Side-chain changes in a minibinder against a transcriptional regulator

The target is a transcriptional regulator, or possibly one domain of it, with this sequence: MIVSTKGRYALKAVFELAMTDIDTPMSLNTISEKTDLSELYLEQIFSVLKKKGIVKSIRGVQGGYLLTRKPDEISAGEIIKALEGELSPSKCLIDEGYCDMLDRCPTYMIWDRIKKSIDEVIDNTTLQDMIDEYNKKNL

The binder is a 90-residue miniprotein that starts as: GVEDLNMEEEDALVHRMYRAALAEIRRAGFEVSEQFLKFLRMLARGVLRGKSDRAYEQGFEFVAEDGDAEVLRRMFNIALRVLRRLRAEQ

Predicted structure:
């Protein structure tokens, strides 16, 4: 399991922000209704996303969350990695001391290729790409 | 009652409930991560506002993904017990 529940739910929540007007904050209650995730879960997601600069909060009765950039400027990879850190099929790709056979490991190249493919997909897929794909399927 | 609290009164009560729950968790011998502290504050406010047990459980699942789920479950159970008692006393 490469992407945990946190990463998947963060993408769903941020997608809802991306589908609305960029200048209109969306409340956690509204996001909760659209995603069927509890407000307590969402608060923790948005706390991380705010710290990473992906969203900002607007206080007040008509407050909520806004994206800090346009959907075509925010990758799925940024959102996933904010919640998950680096994705890797094997610890040996991110922890040099994990395996003492690193230089001679016959399977290293397989895991390295998988990780690079994952990074290419998620770092080059924007929220706008997700919106466009969604709209194409639901017209 | 709790229904009549303004924002400042709510924040003050949430803080008191949070501190009481945290003290009890520490008395039980647990070390508390920054992530769990943030969750505990959110949980205290949720309990004060009368959210559902399902909402509390889903919030806990976020924290449990990154740690020792058995230890974190024990801390969560202590927190809920304290928070529910304090809310009922209001």
């Amino acid at each position: 399991m490469i992407v945990s529940t946190k990463g998947r739910y963060a993408l769903k929540a941020v997608f809802e922000l991306a589908m609305t007007d960029i200048d209109t904050p969306m409340s956690l209650n509204t996001i909760s209704e659209k995603t069927d995730l509890s407000e307590l879960y969402l608060e923790q997601i948005f706390s991380v996303l705010k710290k990473k600069g992906i969203v900002k909060s607007i206080r007040g009765v008509q407050g909520g969350y806004l994206l800090t950039r346009k959907p075509d400027e925010i990758s799925a990879g940024e959102i996933i990695k904010a919640l998950e850190g680096e994705l890797s099929p094997s610890k040996c790709l991110i922890d040099e001391g994990y395996c003492d056979m690193l230089d001679r490991c016959p399977t290293y190249m397989i895991w390295d290729r998988i990780k690079k493919s994952i990074d290419e997909v998620i770092d080059n897929t924007t929220l706008q790409d997700m919106i466009d794909e969604y709209n194409k399927k639901n017209l | 009652g709790v229904e009549d609290l303004n924002m400042e009164e709510e924040d003050a009560l949430v803080h008191r409930m949070y501190r009481a729950a945290l003290a009890e968790i520490r008395r039980a011998g647990f070390e508390v991560s920054e992530q769990f502290l943030k969750f505990l504050r959110m949980l205290a406010r949720g309990v004060l506002r009368g959210k559902s047990d399902r909402a509390y459980e889903q919030g806990f699942e976020f924290v449990a993904e990154d740690g020792d789920a058995e230890v974190l479950r024990r801390m969560f159970n202590i927190a809920l017990r304290v928070l529910r008692r304090l809310r009922a006393e209001q």

The site on the target centres on a helical stretch that includes Glu39, Leu40, Tyr41, Glu43, Gln44, Ile45, Ser47 and Lys51. Thr5, Lys6 and Leu83 add more helical surface, and Ser4, Asp36, Leu37, Ser38 and Arg59 lie in loops.

Every structure and outcome here is a computed view of the interface, and none is a laboratory measurement. Each round makes one change to the best design so far and is judged against it. At first that is the starting design, which the calculation cannot place reliably on the target.

Problem: Round 1 makes Gly59Val in the binder's third helix. What comes of putting a branched side chain where there is none?

Solution: The variant ranks lower. Neither version has a dependable position on the target, so contacts cannot explain the result. Valine takes up more room than glycine, and crowding is one possible cause.

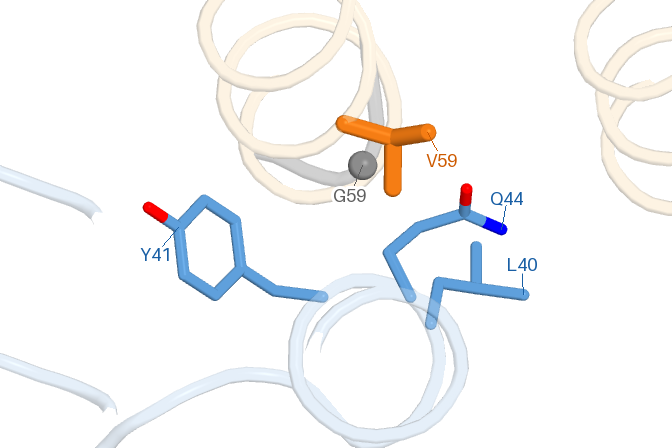
Gly59Val with target Leu40, Tyr41 and Gln44, showing the old residue in gray, the new one in orange and the target's residues in blue. These views use one predicted model apiece and draw its polar contacts as dashes; only those that persist from model to model count as bonds in the text.

Problem: Round 2 moves to the binder's second helix with Phe39Met. How does a flexible hydrophobic chain compare with an aromatic ring?

Solution: Methionine is disfavored by the calculation. The binding arrangement stays uncertain, so we can only suppose that the ring's shape or stiffness matters beyond its greasiness.

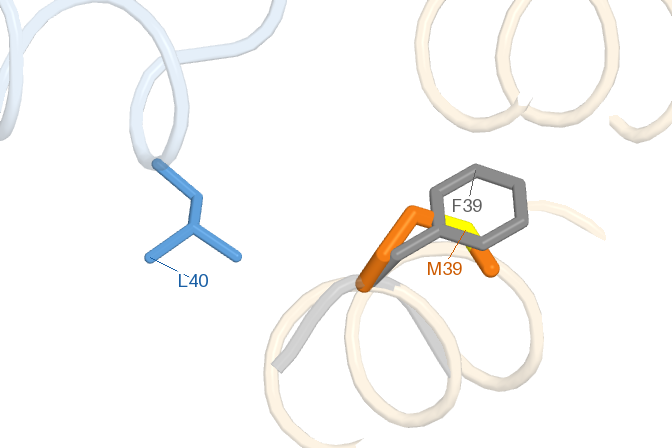
Phe39Met with target Leu40, the old binder laid onto the new pose.

Problem: What if the ring stays and gains a hydroxyl, as with Phe39Tyr in round 3?

Solution: This variant underperforms in silico, again with no trustworthy contacts to inspect. Taken with methionine, it suggests a preference for a ring that is entirely nonpolar.

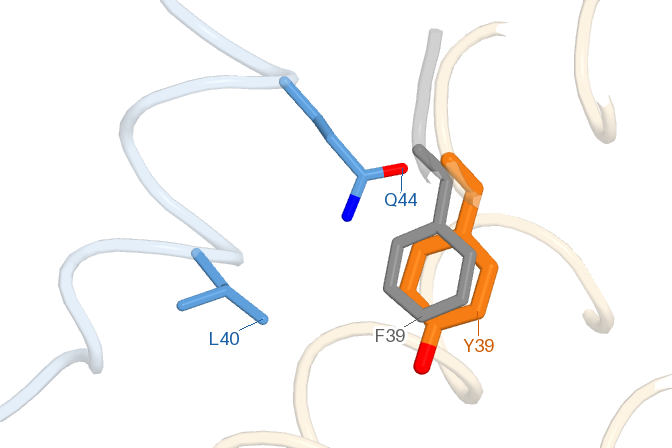
Phe39Tyr beside target Leu40 and Gln44.

Problem: Round 4 tries Met42Ser, also in the second helix. How does a short, polar side chain fare in place of a long, nonpolar one?

Solution: The change is predicted to be damaging. Serine offers less hydrophobic surface and generally supports a helix less well, but without a settled complex either explanation is conjecture.

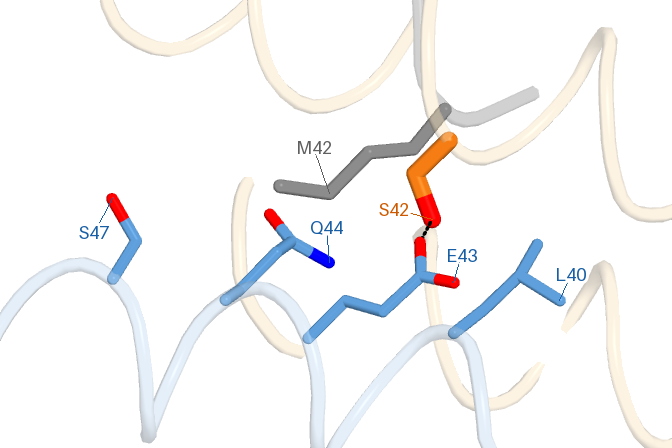
Met42Ser with target Leu40, Glu43, Gln44 and Ser47.

Problem: Round 5 enlarges the next binder residue with Leu43Phe. What does the extra bulk do?

Solution: The variant is expected to be a weaker binder. Neither design docks convincingly, leaving the cause open, although a rigid ring might fit poorly among the binder's own helices.

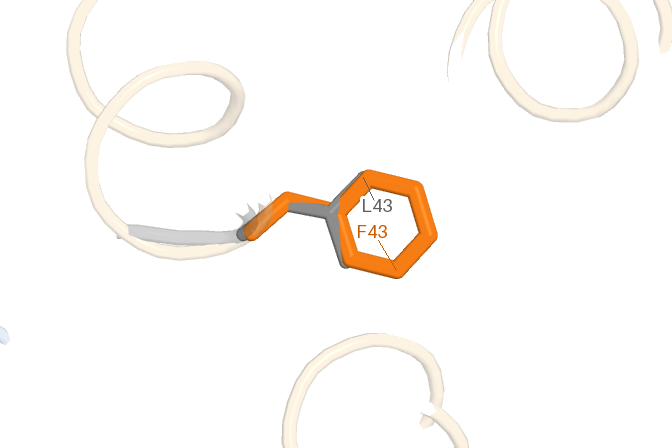
Leu43Phe, the old binder laid onto the new pose, with no target residue near enough to draw.

Problem: Round 6 returns to the third helix with Gly59Tyr. Where does a large aromatic residue leave the design?

Solution: It ranks lower than the start, which remains the best design so far. There is still no reliable interface to read, but valine and tyrosine together suggest that this position has little spare room.

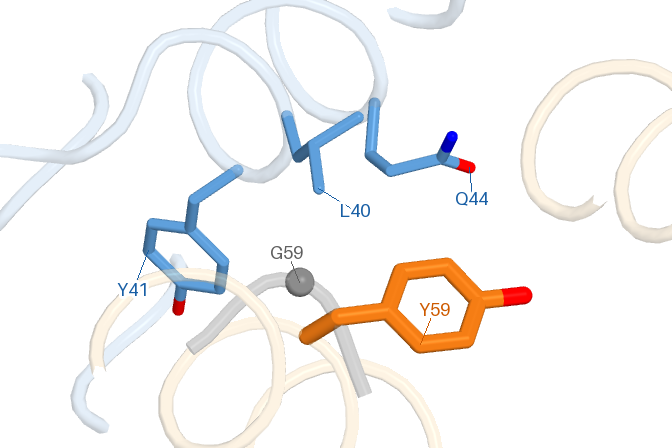
Gly59Tyr with target Leu40, Tyr41 and Gln44.

Problem: Round 7 makes Tyr56Leu, about a turn earlier in the same helix. What follows from trading a hydroxyl-bearing ring for a smaller aliphatic group?

Solution: The change is predicted to be advantageous and is carried forward. The binder now takes a well-defined position, with its Leu56 just grazing target Leu40. So light a contact hardly explains the gain. Perhaps tyrosine obstructs the approach, or leucine lets the binder's helices settle together better.

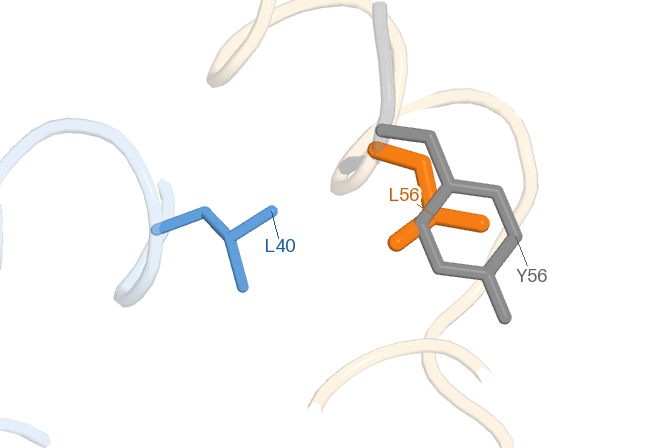
Tyr56Leu beside target Leu40.

Problem: Round 8 introduces Phe62Ile in the third helix. Can one hydrophobic residue stand in for another here?

Solution: The variant ranks far lower. Binder Phe62 rests against target Lys6, Tyr41, Gln44, Ile45 and Leu83, and its backbone hydrogen-bonds to that lysine. With isoleucine, the binder's placement becomes uncertain. A shorter, branched side chain probably cannot fill the space that the flat ring spans.

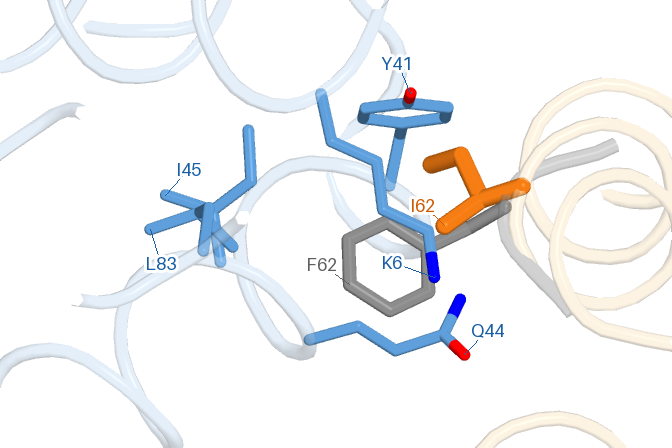
Phe62Ile, the variant laid onto the earlier design's pose, with target Lys6, Tyr41, Gln44, Ile45 and Leu83.

Problem: Round 9 puts an amide in the second helix with Met42Asn. How does the design respond?

Solution: It underperforms in silico. Binder Met42 lies against target Glu43 and Gln44, whereas asparagine yields no dependable complex. Those target residues have polar tips but carbon-rich stems, which methionine plausibly covers better than a short amide can.

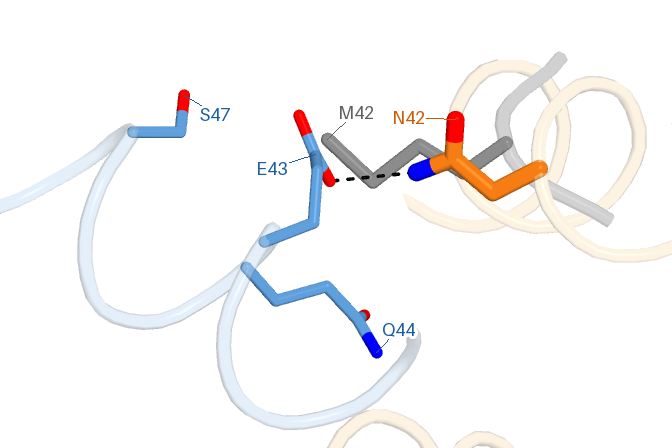
Met42Asn with target Glu43, Gln44 and Ser47.

Problem: What happens when Glu61Ile, in round 10, swaps a charge in the third helix for a hydrophobic group?

Solution: The calculation strongly disfavors it. Binder Glu61 only brushes target Tyr41, yet the isoleucine variant loses its defined position. That contact does not account for so large a drop. Glutamate may be supporting the helix or keeping an exposed edge comfortable in water.

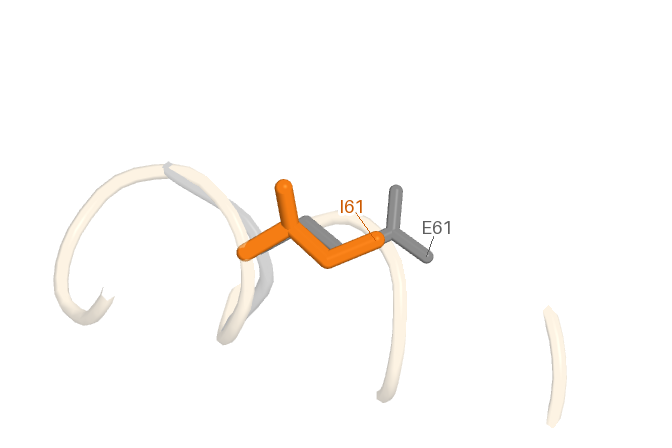
Glu61Ile, with no target residue close enough to be shown.

Problem: Round 11 tries Met42Lys. What is the effect of keeping a long side chain but ending it with a positive charge?

Solution: A weaker binder is expected. Methionine's packing against target Glu43 and Gln44 gives way to an uncertain arrangement. One might imagine lysine pairing with that glutamate, but nonpolar character appears to count for more here than length or charge.

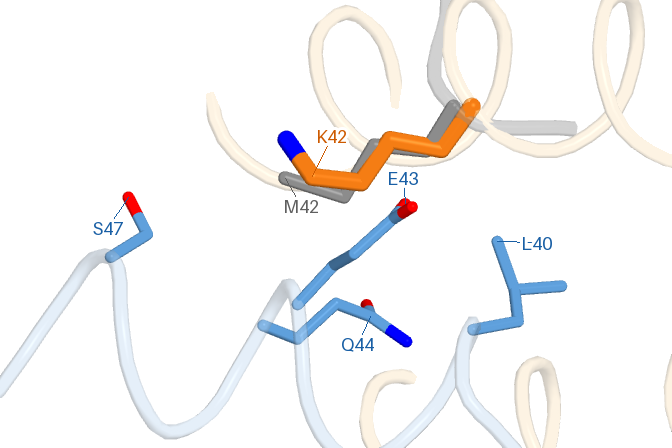
Met42Lys with target Leu40, Glu43, Gln44 and Ser47.

Problem: Round 12 reverses a charge in the binder's second helix with Lys38Glu. Which way does the ranking move?

Solution: The variant ranks higher, and the change joins Tyr56Leu in the best design so far. Binder Lys38 has no lasting contact with the target, while Glu38 hydrogen-bonds to target Ser47 and forms a salt bridge with target Lys51. The likely reason is that an acid complements a positive patch that lysine would repel. Elsewhere, binder Glu65 gains a hydrogen bond to target Tyr41, and binder Gln58 loses one to the backbone of target Ser38.

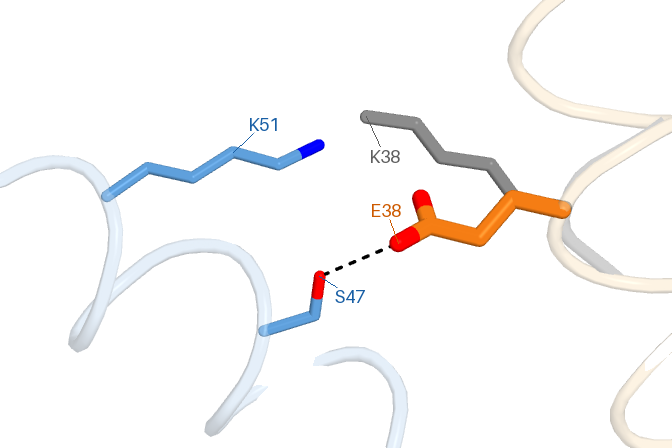
Lys38Glu with target Ser47 and Lys51.

Problem: Round 13 makes Gly46Ser, farther along the second helix. Does adding a small side chain matter?

Solution: Serine is favored by the calculation and is kept with the two earlier changes. Glycine makes no consistent contact, and serine only skims target Leu40. Farther away, binder Gln58 now hydrogen-bonds to both the backbone and side chain of target Ser38, and binder Glu65 switches its hydrogen bond from target Tyr41 to target Ser4. The benefit may be indirect, with serine steadying the helix or subtly adjusting how the binder sits.

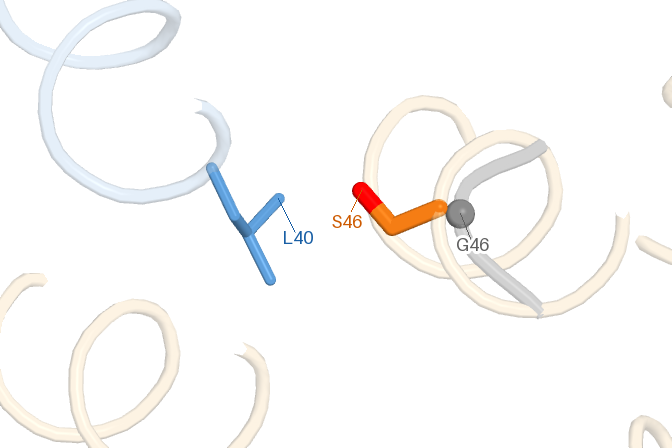
Gly46Ser beside target Leu40.

Problem: Round 14 applies Gly59Val to this updated design. How does valine fare in the new setting?

Solution: It is predicted to be severely damaging. The backbone of binder Gly59 hydrogen-bonds to target Gln44, and with valine no reliable complex emerges. Glycine probably allows a close approach that a bulky side chain blocks, which also fits the earlier valine and tyrosine results.

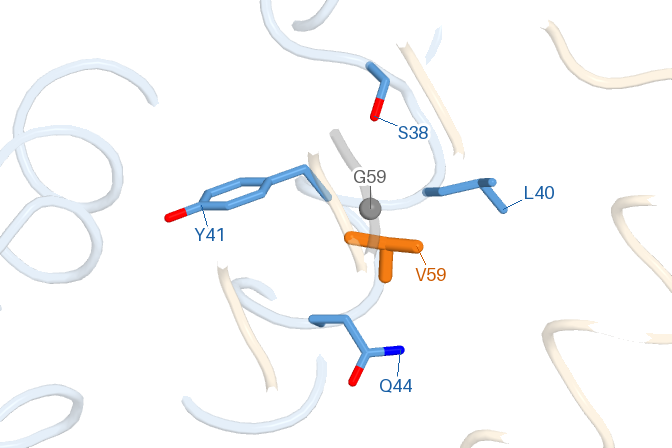
Gly59Val with target Ser38, Leu40, Tyr41 and Gln44.

Problem: In round 15, Phe62Thr puts a small, hydroxyl-bearing residue in the third helix. What do you expect?

Solution: The variant underperforms in silico by a wide margin. Phenylalanine nestles among target Lys6, Tyr41, Gln44, Ile45 and Leu83, while the threonine design cannot be placed with confidence. Threonine branches as isoleucine does and presumably fills this largely nonpolar space no better.

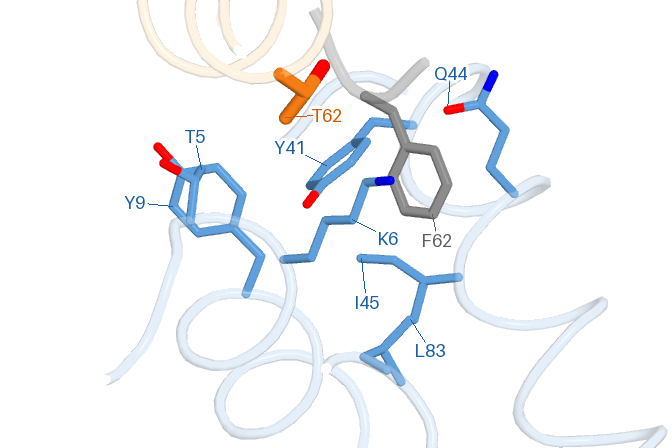
Phe62Thr with target Thr5, Lys6, Tyr9, Tyr41, Gln44, Ile45 and Leu83.

Problem: Round 16 revisits Met42Ser, now with binder Glu38 and Ser46 a turn away on either side. How does it compare?

Solution: It is expected to be a much weaker binder. Serine does hydrogen-bond to target Glu43, but methionine's packing against target Glu43 and Gln44 disappears, as does the bond from the backbone of binder Gly59 to target Gln44. A new hydrogen bond apparently cannot repay the lost packing, in keeping with the other polar replacements here.

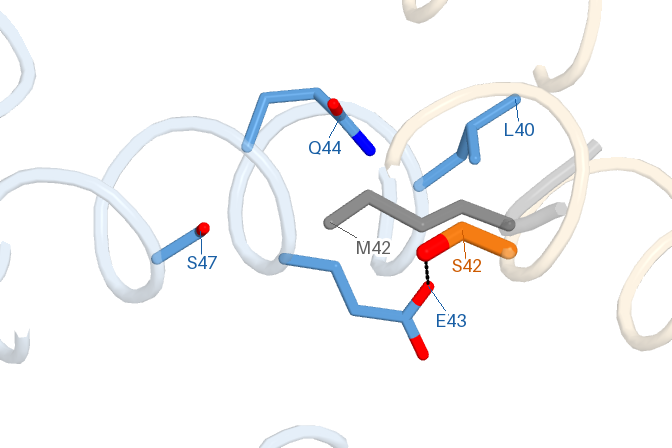
Met42Ser alongside target Leu40, Glu43, Gln44 and Ser47.

Problem: Round 17 makes Phe62Gly. What happens with only backbone at this position?

Solution: The design ranks far lower and has no settled place on the target. Glycine could in principle keep the backbone hydrogen bond to target Lys6, but it has nothing to lay against target Tyr41, Ile45 or Leu83. All three replacements point to the ring as an anchor.

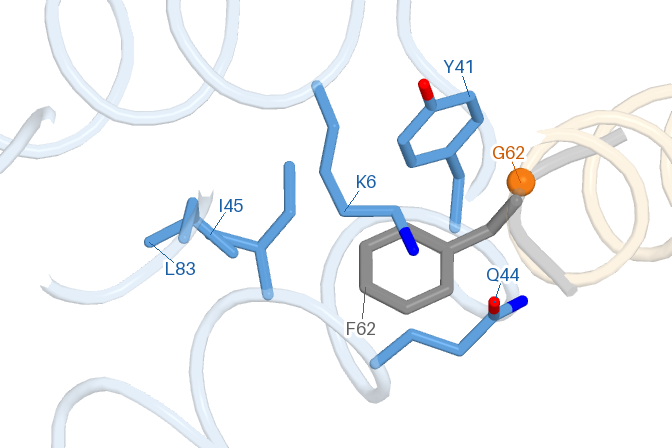
Phe62Gly with target Lys6, Tyr41, Gln44, Ile45 and Leu83.

Problem: Round 18 shortens an acid in the third helix with Glu65Asp. How much does one methylene group matter?

Solution: The change is predicted to be tolerated, ranking about the same, and the best design so far keeps glutamate. Binder Glu65 hydrogen-bonds to target Ser4 and leans on target Lys6. Aspartate retains only the lysine contact, which suggests that the serine bond contributes little.

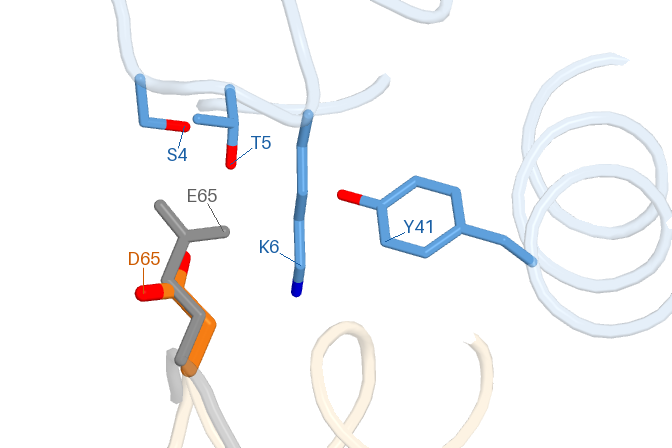
Glu65Asp with target Ser4, Thr5, Lys6 and Tyr41.

The best design overall carries Lys38Glu/Gly46Ser/Tyr56Leu, ranks far higher than the start and has a confidently predicted interface. Its sequence is: GVEDLNMEEEDALVHRMYRAALAEIRRAGFEVSEQFLEFLRMLARSVLRGKSDRALEQGFEFVAEDGDAEVLRRMFNIALRVLRRLRAEQ

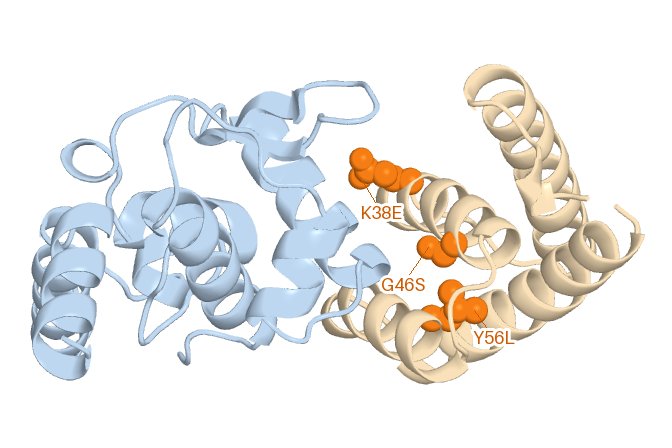
The whole final complex, with the target in pale blue, the binder in pale orange and the side chains that differ from the start as orange spheres.

What, then, does this target want from a binder? The predictions favor an interface carried by the binder's second and third helices. On the third, they favor phenylalanine at 62, reaching toward target Tyr41, Ile45 and Leu83, and glycine at 59, where the backbone meets target Gln44. On the second, they favor an unadorned aromatic ring at 39 against target Leu40 and Gln44, a long nonpolar methionine at 42 across target Glu43 and Gln44, and an acid at 38 facing target Ser47 and Lys51. Binder Leu56 and Ser46 are preferred to tyrosine and glycine, probably for indirect reasons.

Polar contacts complete the modelled interface. Binder Gln58 and the backbone of binder Ala55 hydrogen-bond to target Ser38, binder Lys51 pairs with target Glu39, and binder Asp66 pairs with target Lys6, though no round tests those binder positions. At binder position 65, either acid serves.

The predictions disfavor bulk at binder position 59, loss of the ring at 62, polar or charged residues at 42, and methionine or tyrosine at 39. They also disfavor phenylalanine at 43 and isoleucine at 61, so even positions with little or no contact with the target deserve care.